Design review of a minibinder against a TusA family sulfurtransferase

The target was a TusA family sulfurtransferase from Alphaproteobacteria, or possibly one domain of it.

Target sequence: MHSTTPRQDSTVPDFHLDITDQVCPLTFVRTKLVIERMAPGQVVEVRLKGAEPLENVPRSVKEFGHSVLSLEAEGPSNGPNDIHILLIRKEKA

The starting design was a 90-residue minibinder: SSEEEEEEETARERKEKIDRLEKQLDEINEEVIKIKEEIERRKKDGGDDDEEADEEIKELEKKLREKKQEMWKINDKIMKILKEAEKDSD

This is the structural model for those sequences.
Amino acid sequence: MHSTTPRQDSTVPDFHLDITDQVCPLTFVRTKLVIERMAPGQVVEVRLKGAEPLENVPRSVKEFGHSVLSLEAEGPSNGPNDIHILLIRKEKA
Amino acid sequence: SSEEEEEEETARERKEKIDRLEKQLDEINEEVIKIKEEIERRKKDGGDDDEEADEEIKELEKKLREKKQEMWKINDKIMKILKEAEKDSD
């Protein structure tokens, strides 16, 4: 099922954030702060790893009312210690 | 006008406070990473029967938990500031 999707370029981020070297809650704080700088409709690409950030960061983003467009492993393996790419779109408050 | 200047001053003060708190988080994060690396190093170098290494690892794990608790307190301060900013904007 498909119709024209004018904003299908969800893989074209406006911002980039790498939190792979950070532990929670710094991972969460950094993600929240970058989203605050964004305009509605803009997308940030977040590189992250670790079981705790992988669960908590996407959940927190949704709880604040923003969209998780995708969460995919960067490479061929997808264990918790592998780097993942999270795409977030800022929604209207 | 003085109302616009007061709002800019308040927003600037919140940003500066958040910046200071974020810097504190960065410093503690670096300490946490070093502690985790030291724990891994001691596990790799020590054998199963090395009681001194096991005790040192437990002390490092306690320090790690204390540093993470400190980070969560700072997180709470940041989230409170952000919540206050949302209320003032509404």

The site comprised a target loop, Asp21 to Cys24, and the helix following it, which presented nonpolar Pro25, Leu26, Phe28, Val29 and Leu33 alongside charged Arg30, Lys32 and Glu36. Target Glu52 contributed from another helix. The binder met this surface with two helices of its own. All structures and outcomes here were computed, with each sequence change judged by its predicted interface and none measured. Each candidate was compared with the parent, the best design up to that point.

Glu22Ser/Met79Ile was predicted to bind far worse. In the parent's first helix, Glu22 formed a salt bridge with target Arg30, while Met79 in the second lay against target Phe28, Val29 and Lys32. Serine has no charge and branched isoleucine lacks methionine's reach, so either could have contributed. The candidate had no reliable pose.

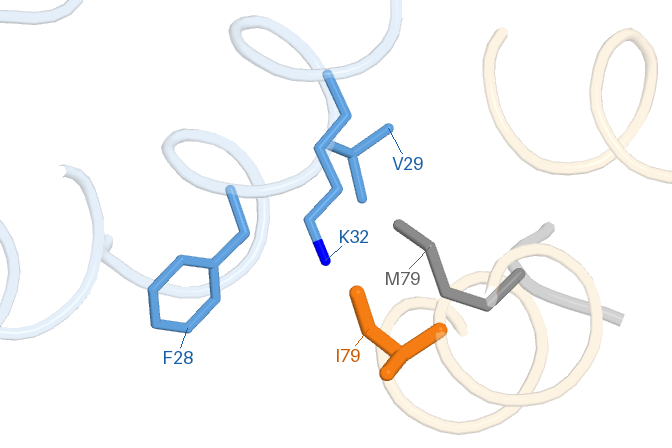
Met79Ile near target Phe28, Val29 and Lys32, with the old side chain in gray, the new one in orange and target residues in blue. Throughout, dashed lines are the polar contacts of just the one model drawn; the text counts only contacts that most of the models share.

Leu25Met/Ser89Ala left predicted affinity about the same, and the parent was kept. In the first helix, Met25 preserved leucine's contacts with target Leu26 and Val29 and also reached Pro25. A flexible nonpolar chain apparently served as well as leucine. Position 89, in a loop, had no lasting contact in either form.

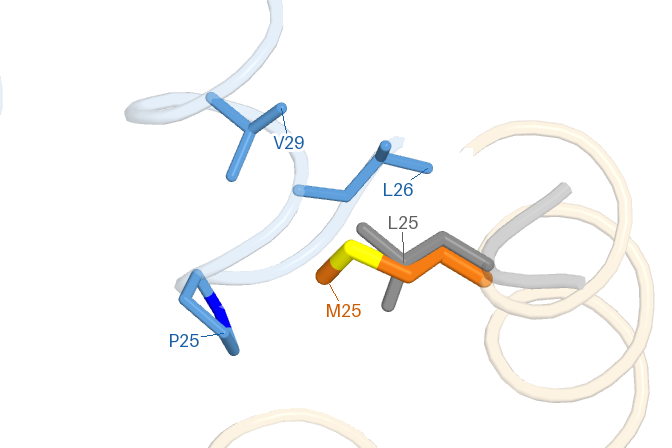
Leu25Met with target Pro25, Leu26 and Val29.

With Lys36Glu/Leu82Lys, predicted affinity decreased sharply, and no dependable pose emerged. Binder Lys36 had only grazed target Val23, whereas Leu82 in the second helix had rested against target Lys32, Leu33 and Glu36. Putting a positive charge beside that lysine and leucine was the likelier problem, although the pair was not separated.

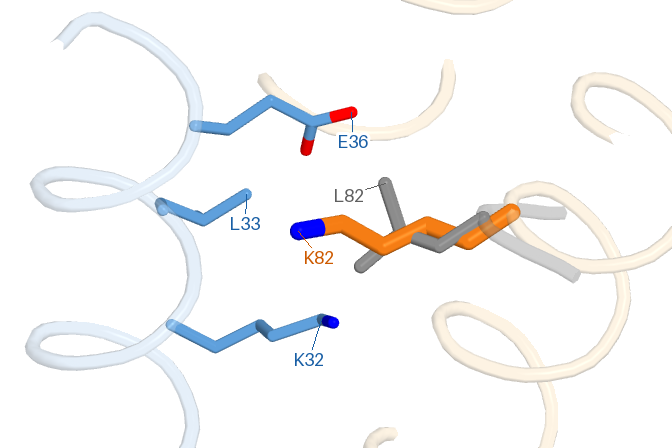
Leu82Lys laid onto the parent's pose, beside target Lys32, Leu33 and Glu36.

Ile33Val/Met71Phe was predicted to weaken binding greatly. Binder Ile33, in the first helix, had been marginally in touch with target Asp21. Met71, in the second, had fitted against target Val23 and Pro25, where a rigid ring may have been hard to accommodate. Without a trustworthy pose, that remained an inference.

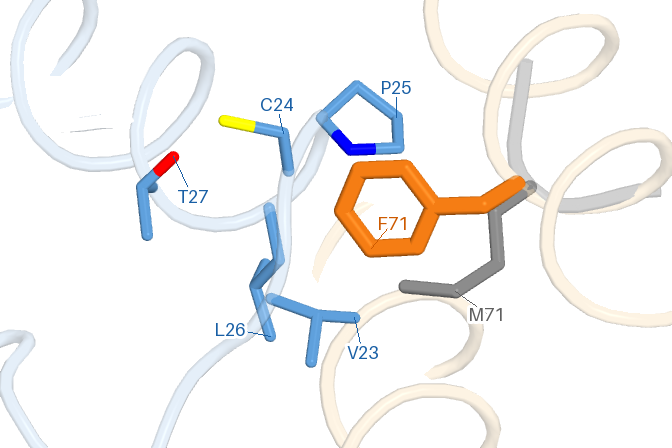
Met71Phe superimposed on the parent's pose, with target Val23, Cys24, Pro25, Leu26 and Thr27.

Leu25Ile/Ile78Tyr was also predicted to bind much worse. Both original residues had contacted target Val29, Leu25 from the first helix and Ile78 from the second. Branching nearer the backbone at one position, or a bulky ring at the other, could have spoiled that shared packing. The placement of this candidate was uncertain.

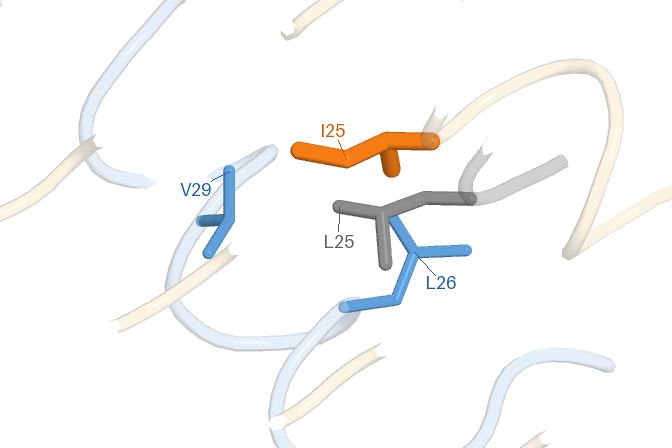
Leu25Ile with target Leu26 and Val29.

Predicted affinity decreased with Glu22Gln/Leu25Trp, and the binder took a different pose. Binder Gln22 hydrogen bonded to the backbone of target Cys24, replacing the salt bridge to Arg30. Trp25 lay on target Cys24 and Pro25 instead of Leu26 and Val29. The large indole may have forced the move, and the new contacts apparently did not compensate.

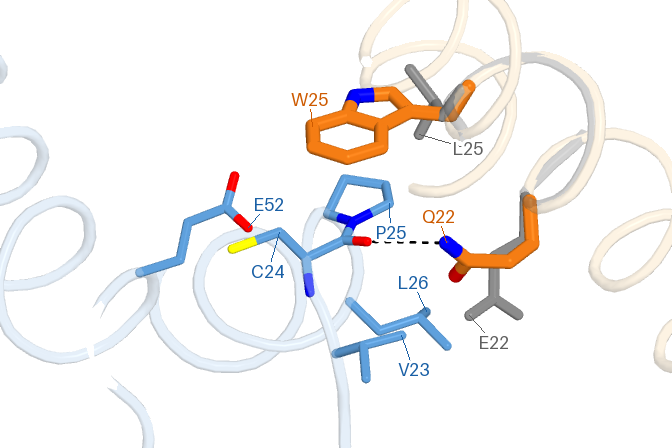
Glu22Gln/Leu25Trp, with the parent laid onto the new pose, near target Val23, Cys24, Pro25, Leu26 and Glu52.

Leu25Gly/Asn75His brought a large decrease in predicted affinity and left the pose unresolved. Glycine removed the side chain covering target Leu26 and Val29, and it tends to destabilize helices. Histidine put a ring in the second helix where Asn75 had met target Pro25, Phe28 and Val29. Either change could have disturbed the center of the interface.

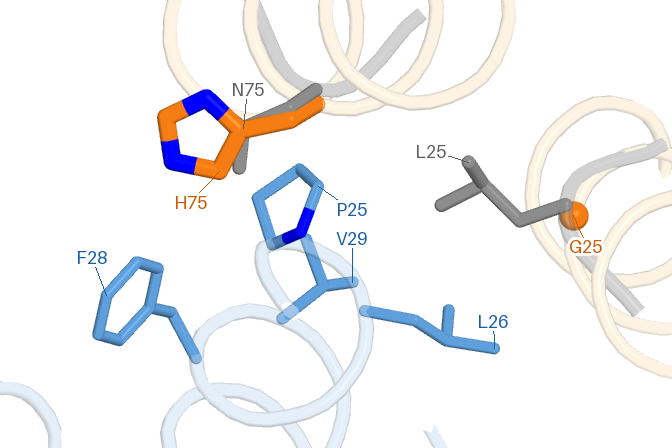
Leu25Gly/Asn75His with target Pro25, Leu26, Phe28 and Val29.

Leu25Tyr/Ile78Val was predicted to weaken binding severely. The two binder residues that had shared target Val29 were altered again, with position 25 growing and position 78 shrinking. Crowding by tyrosine and lost packing by valine were both plausible, but no convincing pose was available to distinguish them.

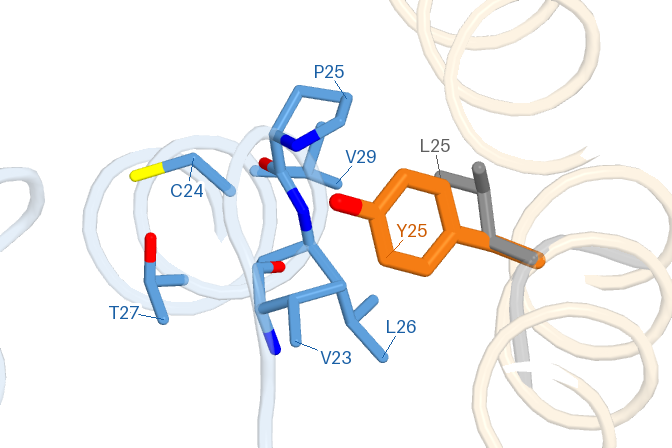
Leu25Tyr placed on the parent's pose, among target Val23, Cys24, Pro25, Leu26, Thr27 and Val29.

For Asp26Tyr/Asn29Val, predicted affinity decreased steeply, with no settled pose. In the first helix, Asp26 had formed a salt bridge with target Arg30, and Asn29 had hydrogen bonded to the backbone of target Val23 while touching Leu26. Tyrosine lacks the charge and valine's side chain cannot hydrogen bond, so the pair probably removed polar anchors.

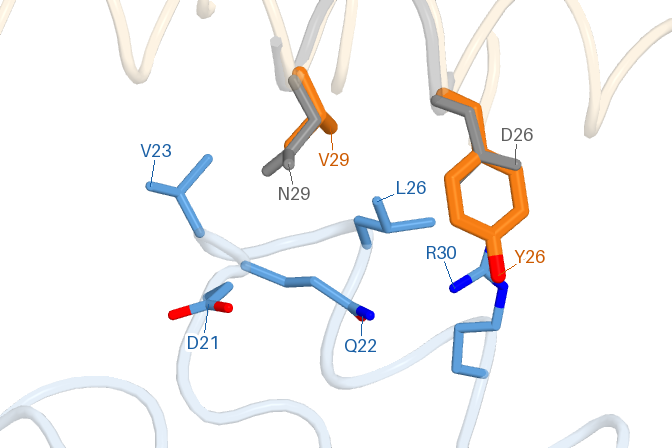
Asp26Tyr/Asn29Val overlaid on the parent's pose, with target Asp21, Gln22, Val23, Leu26 and Arg30.

Glu22Leu/Asn75Gln was predicted to bind better and became the parent. Binder Leu22 gave up the salt bridge to target Arg30 and settled against target Leu33. Gln75 kept target Pro25 and Val29 but no longer met Phe28. Elsewhere, binder Lys68 gained a hydrogen bond to the backbone of target Cys24. Added nonpolar packing or a slightly better seating could have explained the gain, which belonged to the pair. The bridge from position 22 was evidently dispensable here.

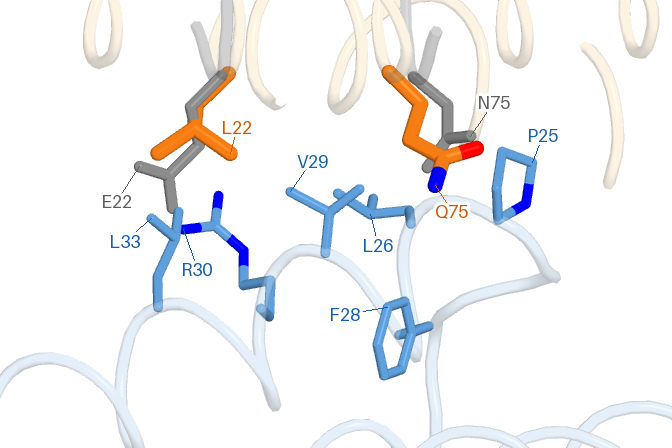
Glu22Leu/Asn75Gln with target Pro25, Leu26, Phe28, Val29, Arg30 and Leu33.

On this new parent, Leu25Ile/Gln75Leu was predicted to bind far worse and could not be placed reliably. Both replacements were nonpolar, like the patch they faced at target Pro25, Leu26 and Val29, so hydrophobicity alone seemed insufficient. Isoleucine at binder position 25 had now accompanied two large losses, suggesting a poor shape, though the missing amide at 75 could also have mattered.

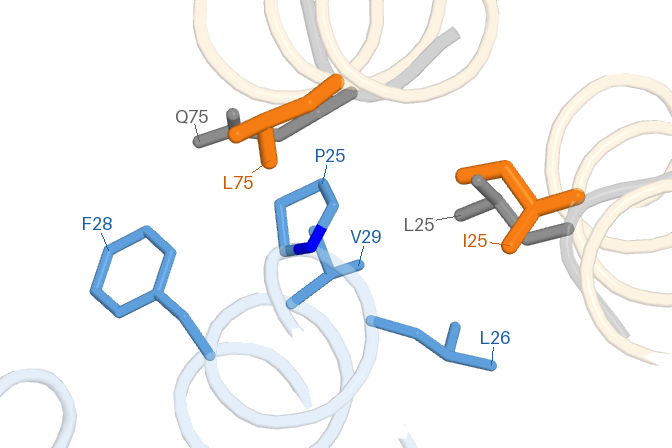
Leu25Ile/Gln75Leu with target Pro25, Leu26, Phe28 and Val29.

A large decrease in predicted affinity followed Ile18Leu/Leu25Glu, again without a credible pose. In this parent, Ile18 of the first helix only brushed target Leu33. The more likely cause was binder Glu25, which would have brought a carboxylate against nonpolar target Leu26 and Val29.

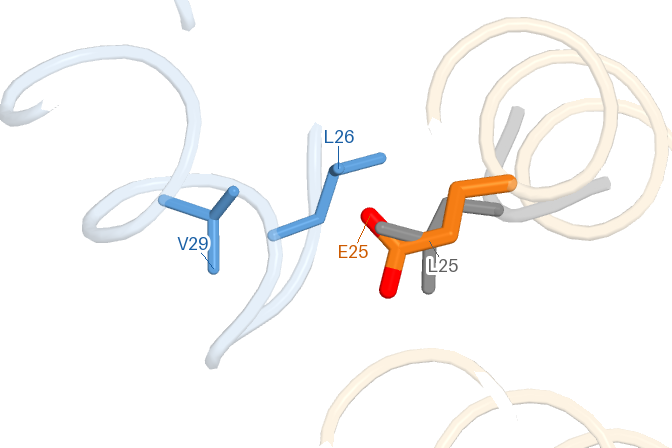
Leu25Glu with target Leu26 and Val29.

Met71Glu/Trp72Tyr was predicted to weaken binding greatly. In the second helix, Met71 had covered target Val23 and Pro25, and Trp72 had leaned on the same proline. Tyrosine retained an aromatic face, while glutamate introduced a charge that would be costly to bury. No firm pose was obtained.

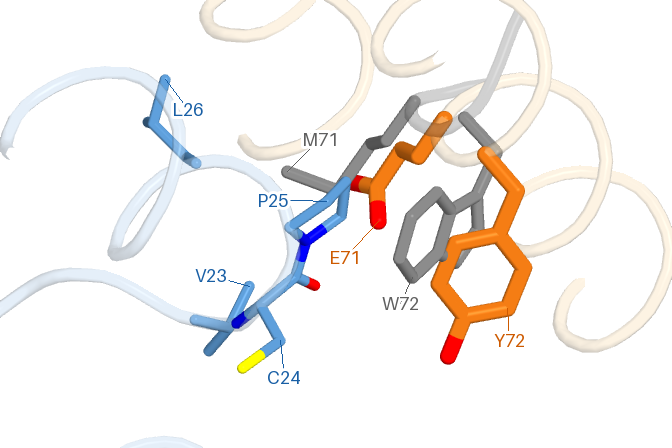
Met71Glu/Trp72Tyr with target Val23, Cys24, Pro25 and Leu26.

Predicted affinity increased with Ile33Leu/Trp72Tyr, which became the parent. Binder Leu33 skimmed target Asp21 and Val23 as isoleucine had, and Tyr72 rested on target Pro25 as tryptophan had, so the contacts did not explain the gain. Tyrosine's acceptance here did point toward Glu71 as the trouble in the preceding candidate.

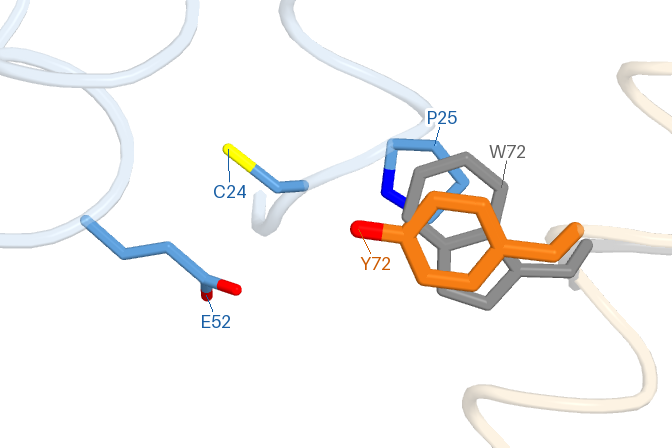
Trp72Tyr with target Cys24, Pro25 and Glu52.

Ile78Leu/Glu86Ile was predicted to bind much worse. Leu78 scarcely reached target Val29, against which isoleucine had packed. Farther along the second helix, Glu86 had formed a salt bridge with target Lys32, despite the nearby like charge of target Glu36. Ile86 lost the bridge and only grazed that glutamate. Any relief from repulsion was apparently outweighed by the lost contacts.

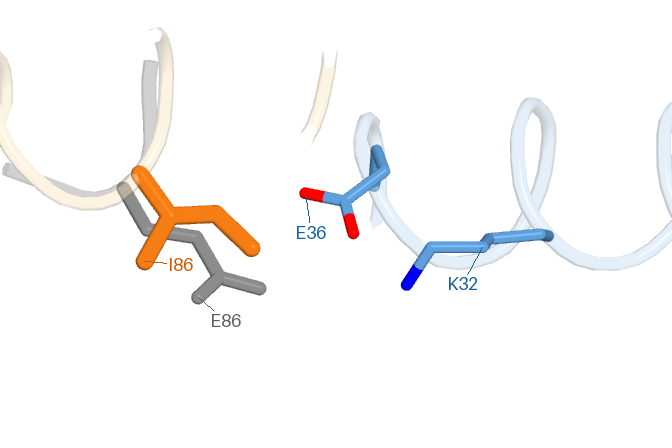
Glu86Ile with target Lys32 and Glu36.

Tyr72Phe/Met79Val decreased predicted affinity. Phe72 still lay on target Pro25, but Val79 kept none of methionine's contacts with target Phe28, Val29 and Lys32. Together with the earlier isoleucine variant, this suggested that position 79 needed reach, although a role for the lost tyrosine hydroxyl was not excluded.

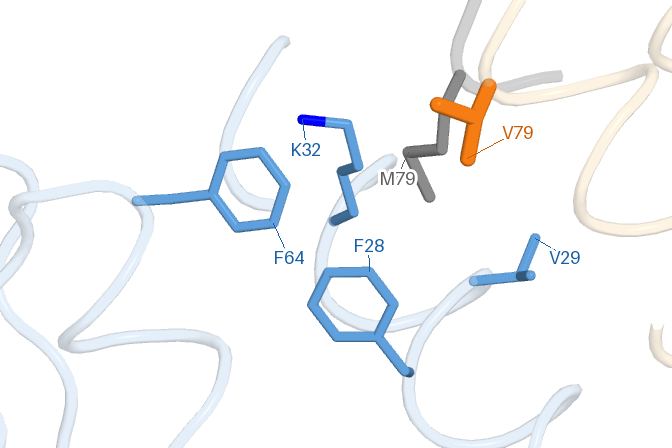
Met79Val with target Phe28, Val29, Lys32 and Phe64.

The best design overall carried Glu22Leu/Ile33Leu/Trp72Tyr/Asn75Gln. It was predicted to bind far better than the starting design, and its interface was modelled with confidence.

Final sequence: SSEEEEEEETARERKEKIDRLLKQLDEINEEVLKIKEEIERRKKDGGDDDEEADEEIKELEKKLREKKQEMYKIQDKIMKILKEAEKDSD

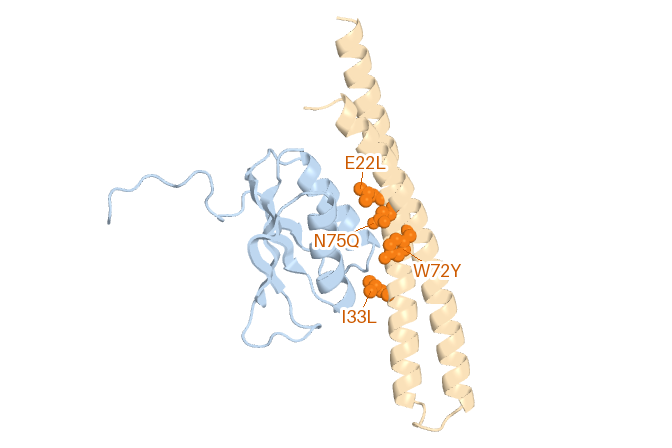
The whole final complex, with the target in pale blue, the binder in pale orange and side chains differing from the start as orange spheres.

For this target, the predictions favored closely fitted packing over target Val23, Pro25, Leu26, Phe28, Val29 and Leu33. On the binder, that meant leucine or methionine at 25, flexible methionines at 71 and 79, isoleucine at 78, an aromatic ring at 72 and an amide at 75, glutamine in the best design. Binder Ile18, Leu22 and Leu82 covered target Leu33, and Val32 met target Val23. Polar anchors surrounded this core: binder Asp26 paired with target Arg30, Glu86 with target Lys32 and Lys68 with target Glu52, while Asn29 and Lys68 hydrogen bonded to the target loop's backbone.

The predictions disfavored charges at binder positions 25, 71 and 82, rings at 25, 71, 75 and 78, glycine or isoleucine at 25, branched replacements for Met79 or Ile78, and removal of the polar anchors. Because the substitutions came in pairs, each of these preferences remained an inference about a single position.